The target was a bacterial DUF1036 domain-containing protein: MQGAARAEFSVCNQSFDVMNVAVGRLHHDKFRTQGWWKIGPNQCASVIQDPLKSRYVYVFAKDVFGKELLNGSVPMCISPNYFVIDGEMDCLVRGFLLAKFIEVDTHKTQRWTIFITGQPN

The starting design was a 71-residue minibinder: MSRRERVRELVRLATREARRLIEEYPDYEVVSIRQSFRERGGLLLDIFSITLRDEEGEEEVGLQGALIVAN

Predicted complex (target, then binder):
Amino acid sequence: MQGAARAEFSVCNQSFDVMNVAVGRLHHDKFRTQGWWKIGPNQCASVIQDPLKSRYVYVFAKDVFGKELLNGSVPMCISPNYFVIDGEMDCLVRGFLLAKFIEVDTHKTQRWTIFITGQPN
Amino acid sequence: MSRRERVRELVRLATREARRLIEEYPDYEVVSIRQSFRERGGLLLDIFSITLRDEEGEEEVGLQGALIVAN
């Protein structure tokens, strides 16, 4: 028991509206994106529950109107419906959509939570 | 969200998470709660880190969290 008895990466919605979340991470030597977790106000979703193979986890979030909630810069594949997509390249050619994810440096800590709160300004 | 509001919210969330961890690991004690600030590519991250240690001092469990302000 190496002090990381349970791996988990969670996303919590600290806003007043529903948000839809997608995540990206290295999984069995393939980059994978998954969505959607529909997360209500003051609710959380456990979006990764297995050990993190990579230091970085990627997150995309949008509101119910499709507005991007995070200022991401890393393009990866998504789909309008529930999806699991292997590979991060050639999204449009493969019939997927492109979205800009933020990069989260977990420092390989096996238990992480991202809290998304309301817009300043 | 002002810096003061962000710090207040970060403290609230860290406290909530610490309480959840104590319930999940009832034989462990909280040994540290730390915070830091990170800015990367225009994204502001307020980070907290919680460490628990078992009664024998042999095992540690850690959780990190970040507050991100939405667009």

The site centered on the target strand from Trp112 to Thr117. The binder's third strand paired with it through backbone hydrogen bonds, while its helix lay against target Gln14 and Phe115 and its tail reached target Leu69. All structures here were modeled, so every effect on binding is a prediction rather than a measurement.

Trial 1 made Gln64Ile and Asn71Gln. Binder Gln64 had paired with the target backbone, hydrogen-bonded to Thr109 and rested on Trp112, while binder Asn71 held target Leu69. If both changes were made, the prediction went, the binder would bind far worse than the start. Ile64 kept only the Trp112 contact, Gln71 had no stable partner, and the binder shifted. Losing the polar side chain at 64 may have contributed.

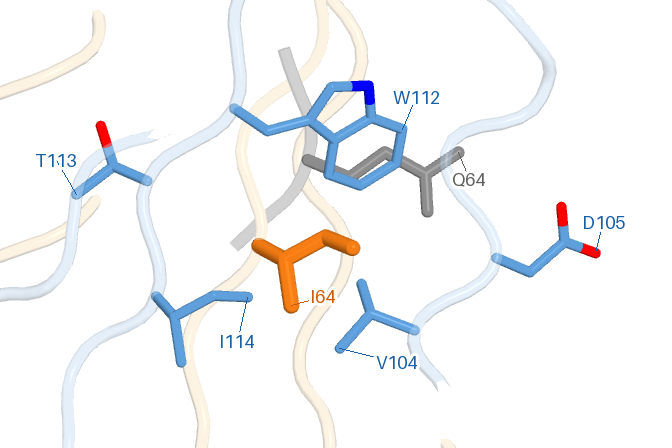
Gln64Ile near target Trp112 and Thr113, with the old binder overlaid on the new pose, the old side chain gray, the new one orange and target residues blue. These views use one predicted model apiece and draw its polar contacts as dashes; a bond that most other predictions lack is treated as absent in the text.

Trial 2 combined Leu13Phe and Gly41Leu. In the helix, Leu13 had leaned on target Gln14 and Phe115; loop residue Gly41 had no lasting contact. Owing to these changes, the modeled complex weakened greatly, leaving no reliable pose. The larger ring may have crowded the site, or the loop may have needed glycine's flexibility.

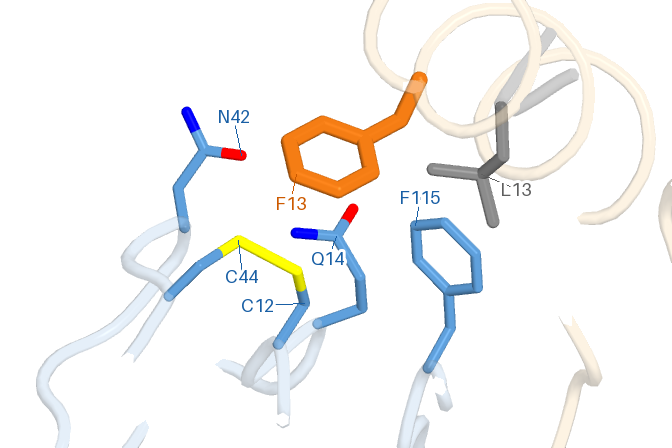
Leu13Phe beside target Gln14 and Phe115.

Trial 3 tried Glu60Gln, at a strand position that grazed target Gly3, and Ala70Ser, where alanine touched target Leu69 and paired with the Thr117 backbone. Binding dropped sharply, per the model, and the binder could not be placed with confidence. A hydroxyl may have suited the leucine surface poorly, though neither change was tested alone.

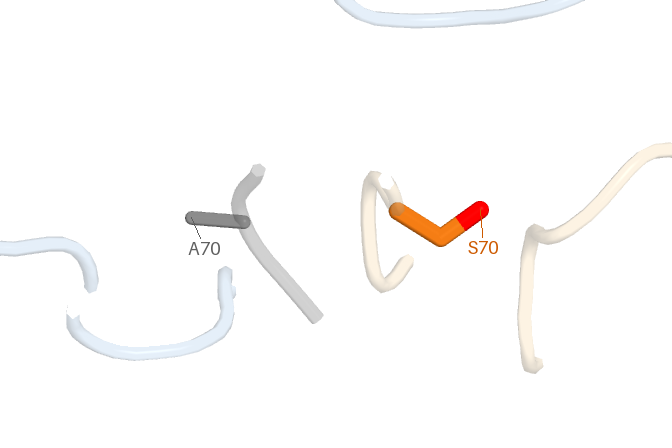
Ala70Ser, with the old binder overlaid on the new pose.

Trial 4 made Val69Leu and Asn71Gln near the binder's C terminus, where the old side chains met target Thr117 and Leu69, respectively. Against the running best, still the start, predicted binding was judged far worse. The new leucine only brushed target Thr117 and Gly118, and Gln71 kept the backbone bond without the packing. Both longer side chains apparently fitted less snugly.

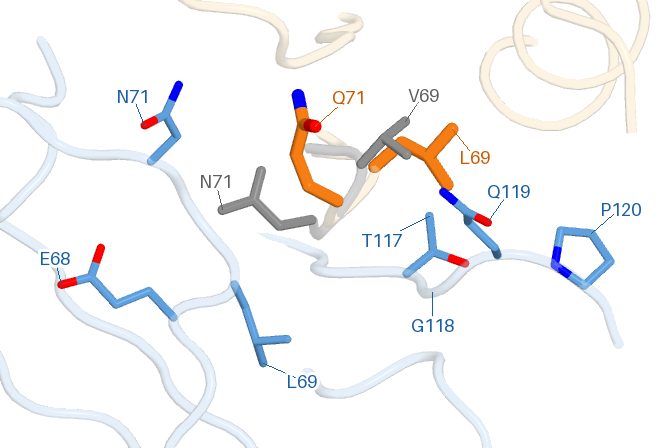
Val69Leu and Asn71Gln among target Leu69, Thr117 and Gly118.

Trial 5 brought Glu39Gln, Leu45Glu and Gly65Val. The first two sat in loops without steady target contacts, while Gly65, in the pairing strand, skimmed target Trp112 and Thr113. With these changes, the modeled binder held the target more firmly and became the running best. Val65 packed against target Phe115 and the loop positions stayed uninvolved, although binder Arg16 and Phe48 lost contacts. Valine favors strands and adds nonpolar surface, making it the plausible but unisolated contributor.

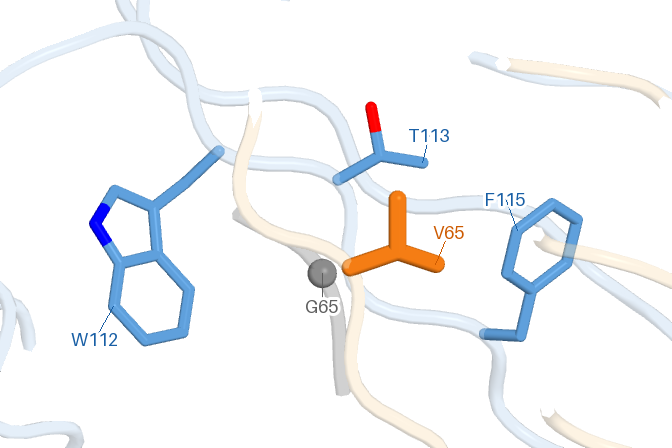
Gly65Val beside target Trp112, Thr113 and Phe115.

Trial 6 paired Tyr25Glu with Ile68His. Loop residue Tyr25 had lightly touched target Arg6 and Arg111; Ile68 had sat on target Ile114 within the strand pairing. If these changes were made, the binder was expected to bind far worse. No trustworthy pose emerged, but polar histidine was probably a poor substitute in an isoleucine-to-isoleucine contact.

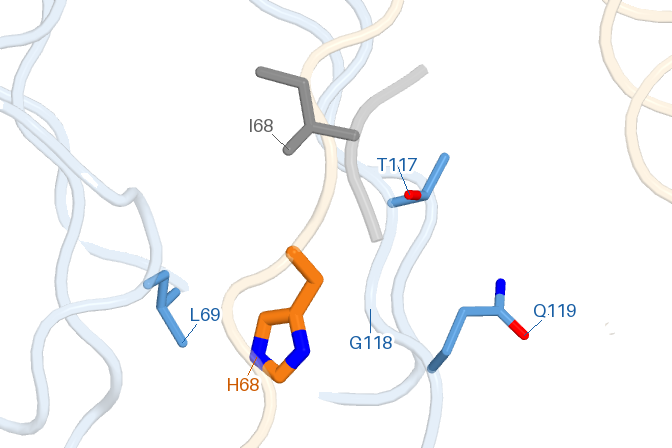
Ile68His near target Leu69 and Thr117, with the old binder overlaid on the new pose.

Trial 7 put Gly62Glu and Ala66Ile into the third strand. Gly62 had bonded to the backbone of target Arg111, and Ala66 to those of Thr113 and Phe115. Owing to the pair, the predicted complex became much weaker, with no dependable geometry. Added bulk may have kept the strands apart.

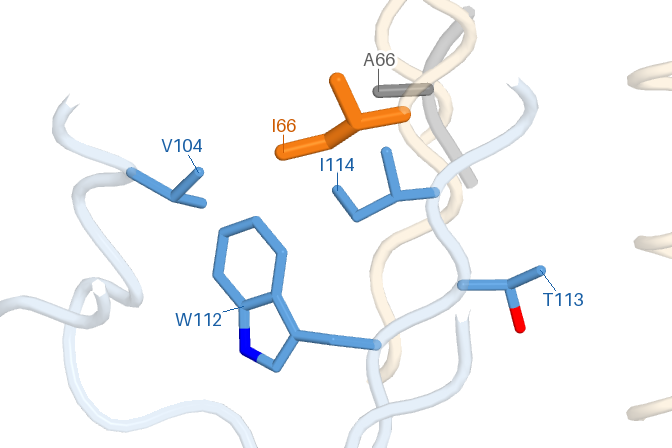
Ala66Ile near target Val104, Trp112 and Ile114.

Trial 8 tried Arg40Tyr and Ile47Lys. Loop residue Arg40 had formed a salt bridge with target Glu103, and Ile47, in the second strand, had touched target Trp112. Binding fell, per the model. Tyr40 merely grazed target Asn71, while Lys47 still reached Trp112. The missing salt bridge or the less hydrophobic partner for tryptophan could have been responsible.

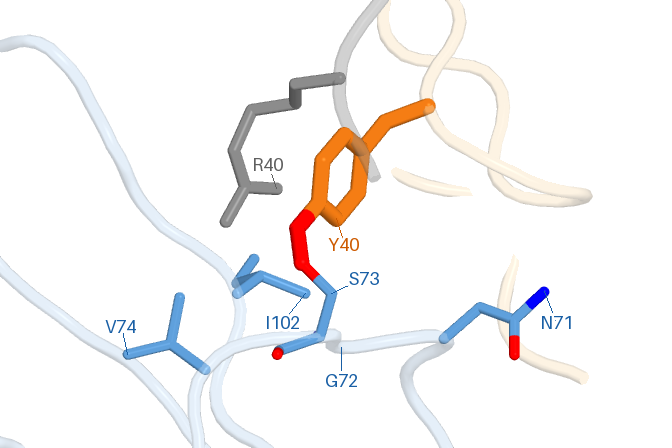
Arg40Tyr near target Asn71 and Ile102, with the old binder overlaid on the new pose.

Trial 9 made Gly62Ser alone, at the glycine paired with target Arg111. Compared with the running best, its computed binding was judged better, and the change was kept. Ser62 made only glancing contact with target Gln110 and Arg111, so the contacts did not explain the gain. Serine may have steadied the strand by being less flexible.

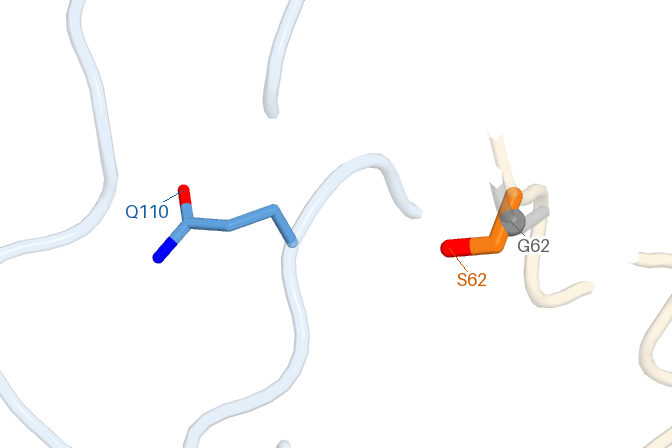
Gly62Ser beside target Gln110.

Trial 10 made Glu17Asp, shortening a helix side chain that lay against target Phe115. With it, the binder was predicted to hold the target much less firmly. Asp17 kept that contact and hydrogen-bonded to target Gln14, but binder Leu13 lost both its partners and binder Leu44 left target Val104. Aspartate's shorter reach and lower helix preference may have disturbed the packing by more than new contacts repaid.

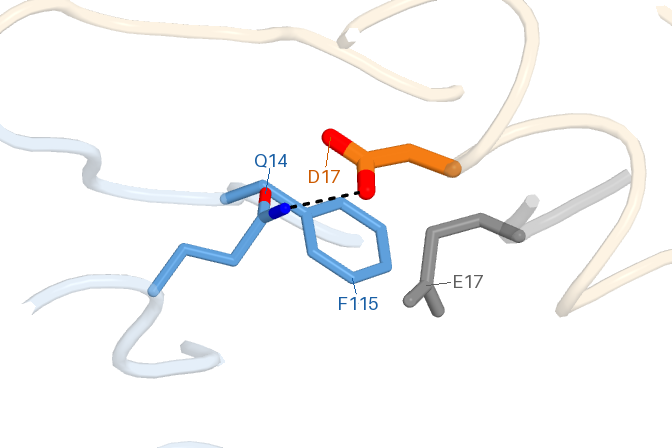
Glu17Asp near target Gln14 and Phe115, with the old binder overlaid on the new pose.

Trial 11 combined Arg12Thr, Ser62Trp and Gln64Tyr. Helix residue Arg12 had brushed target Gln14, Ser62 had skimmed target Gln110 and Arg111, and the Gln64 side chain had bonded to those two residues' backbones. If all three were made, the model indicated, binding would be worse. Thr12 had no stable contact and Trp62 made only faint ones. Tyr64 retained its packing and strand pairing but lost the side-chain bonds, and binder Leu43, Leu44 and Ile47 came off the target. The large rings may have displaced this hydrophobic patch.

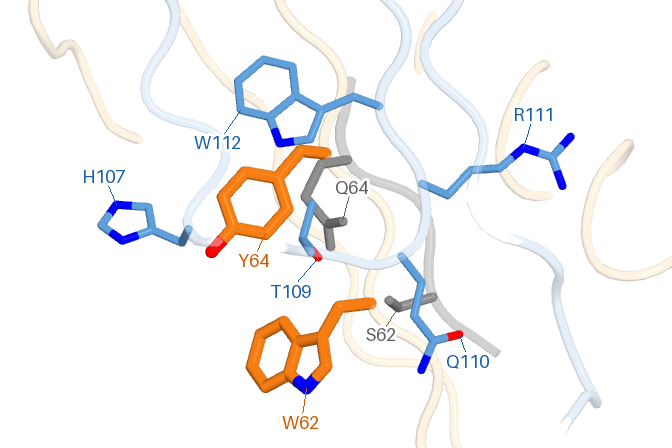
Ser62Trp and Gln64Tyr near target Thr109, Gln110, Arg111 and Trp112.

Trial 12 made Gln64Glu and Ala66Ile, at two residues paired with the target backbone around Thr113. Owing to these changes, the computed complex weakened severely, and its arrangement was uncertain. Both variants carrying Ile66 had now fared this way, suggesting limited room there, although each included another change.

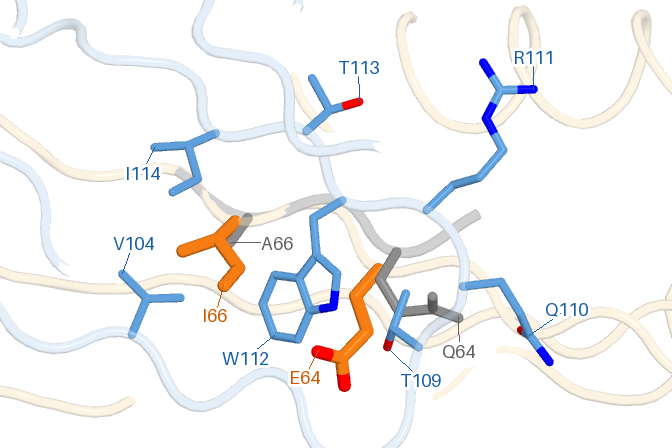
Gln64Glu and Ala66Ile near target Thr109, Trp112 and Ile114.

Trial 13 tried Leu21Phe in the helix and Leu63Met in the third strand. Leu21 had just reached target Arg111, while Leu63 packed against it. Binding rose, per the model, and both changes were carried forward. Phe21 settled against target Met1 and Ala4, Met63 stayed on Arg111, and binder Val61 joined it there. The ring probably extended the interface, while flexible methionine may have fitted along the arginine's nonpolar stem.

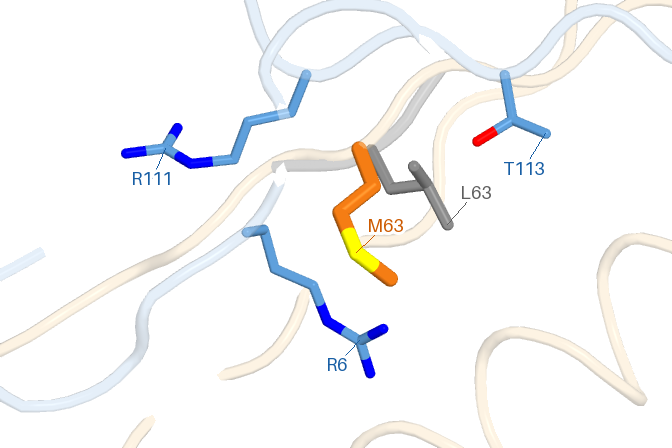
Leu63Met beside target Arg6, Arg111 and Thr113.

Trial 14 made Ser62Gly, Gln64Glu and Asn71Gln. Ser62 had lain lightly against the target, the Gln64 side chain had bonded to target Gln110's backbone, and binder Asn71 had contacted target Leu69 and Asn71. Against the running best, predicted binding was judged far worse. Gly62 regained its backbone bond, Glu64 bonded to target Thr109 instead of Gln110, and Gln71 spread over target Lys67 to Asn71. Those added contacts did not explain the drop. Undoing the serine probably cost something, as may glutamate's inability to donate a side-chain hydrogen bond.

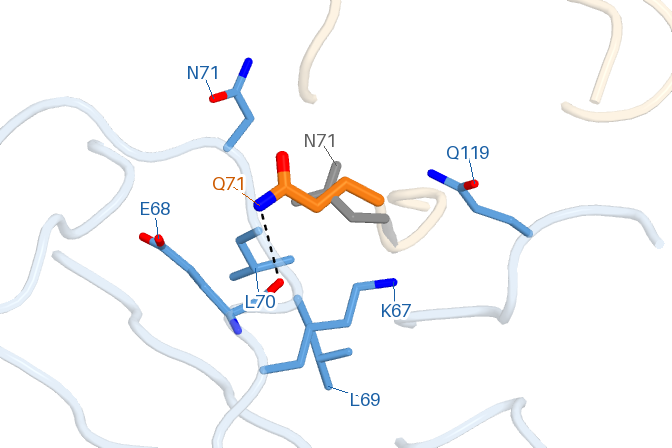
Asn71Gln beside target Lys67, Glu68, Leu69, Leu70 and Asn71.

Trial 15 made Phe21Tyr, adding a hydroxyl to the ring that rested on target Met1 and Ala4. With it, the modeled binder held the target less firmly. Tyr21 left both residues and only grazed target Arg111, suggesting that this nonpolar patch disfavored a polar tip.

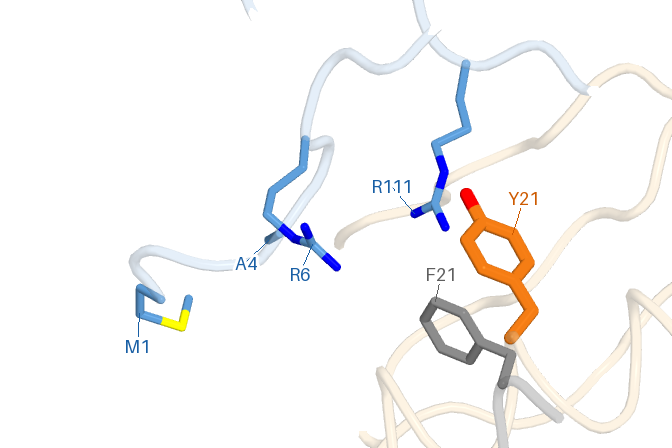
Phe21Tyr among target Met1, Ala4, Arg6 and Arg111.

Trial 16 made Leu13Gln, at the helix leucine lying on target Gln14 and Phe115. If this change was made, binding was predicted to be far worse. Gln13 kept both contacts and added a hydrogen bond to Gln14, but the binder shifted. It gained some contacts elsewhere while losing those of its Arg16, Phe37 and Leu44. Leucine's shape and hydrophobicity probably helped seat the helix.

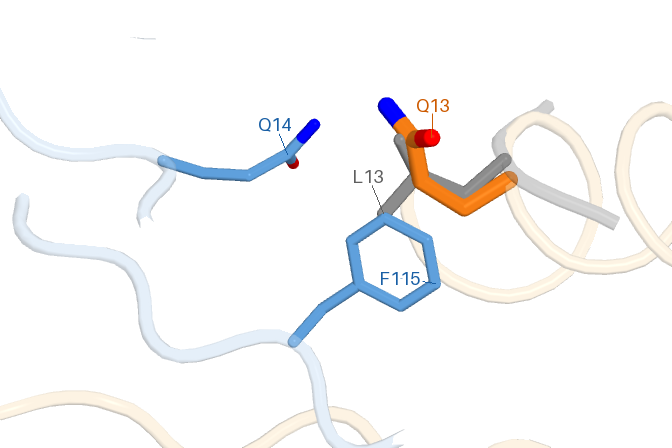
Leu13Gln beside target Gln14 and Phe115.

The overall best came from trial 13 and carried Leu21Phe, Glu39Gln, Leu45Glu, Gly62Ser, Leu63Met and Gly65Val. It was predicted to bind far better than the start, with a confidently modeled interface.

Its sequence was: MSRRERVRELVRLATREARRFIEEYPDYEVVSIRQSFRQRGGLLEDIFSITLRDEEGEEEVSMQVALIVAN

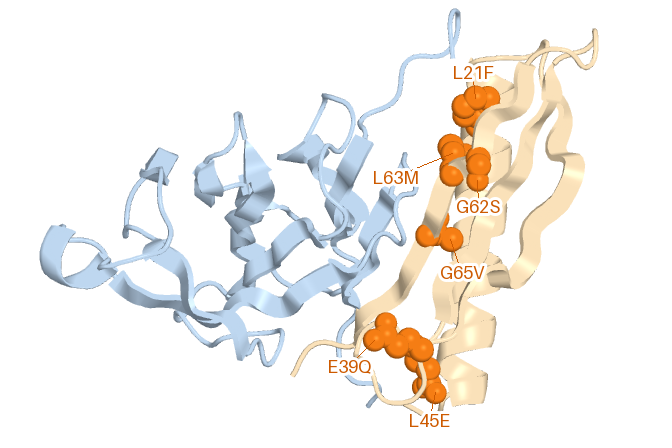
The whole final complex, with the target pale blue, the binder pale orange and side chains that differ from the start as orange spheres.

Overall, the predictions favored a binder strand paired along target Arg111 to Thr117, with serine at 62, glutamine at 64, small alanine at 66, and nonpolar residues at 63, 65 and 68 facing target Arg111, Phe115 and Ile114. The binder's tail did best with compact Val69, Ala70 and Asn71. Most of these preferences came from combined changes; the cleanest evidence supported serine over glycine at 62 and, in the helix, leucine at 13 and glutamate at 17 over target Phe115, plus phenylalanine at 21 against target Met1 and Ala4. The predictions disfavored bulk at 62 and 66, replacing Gln64, shortening Glu17, and polar groups at 13 or 21, even when a change offered a new hydrogen bond.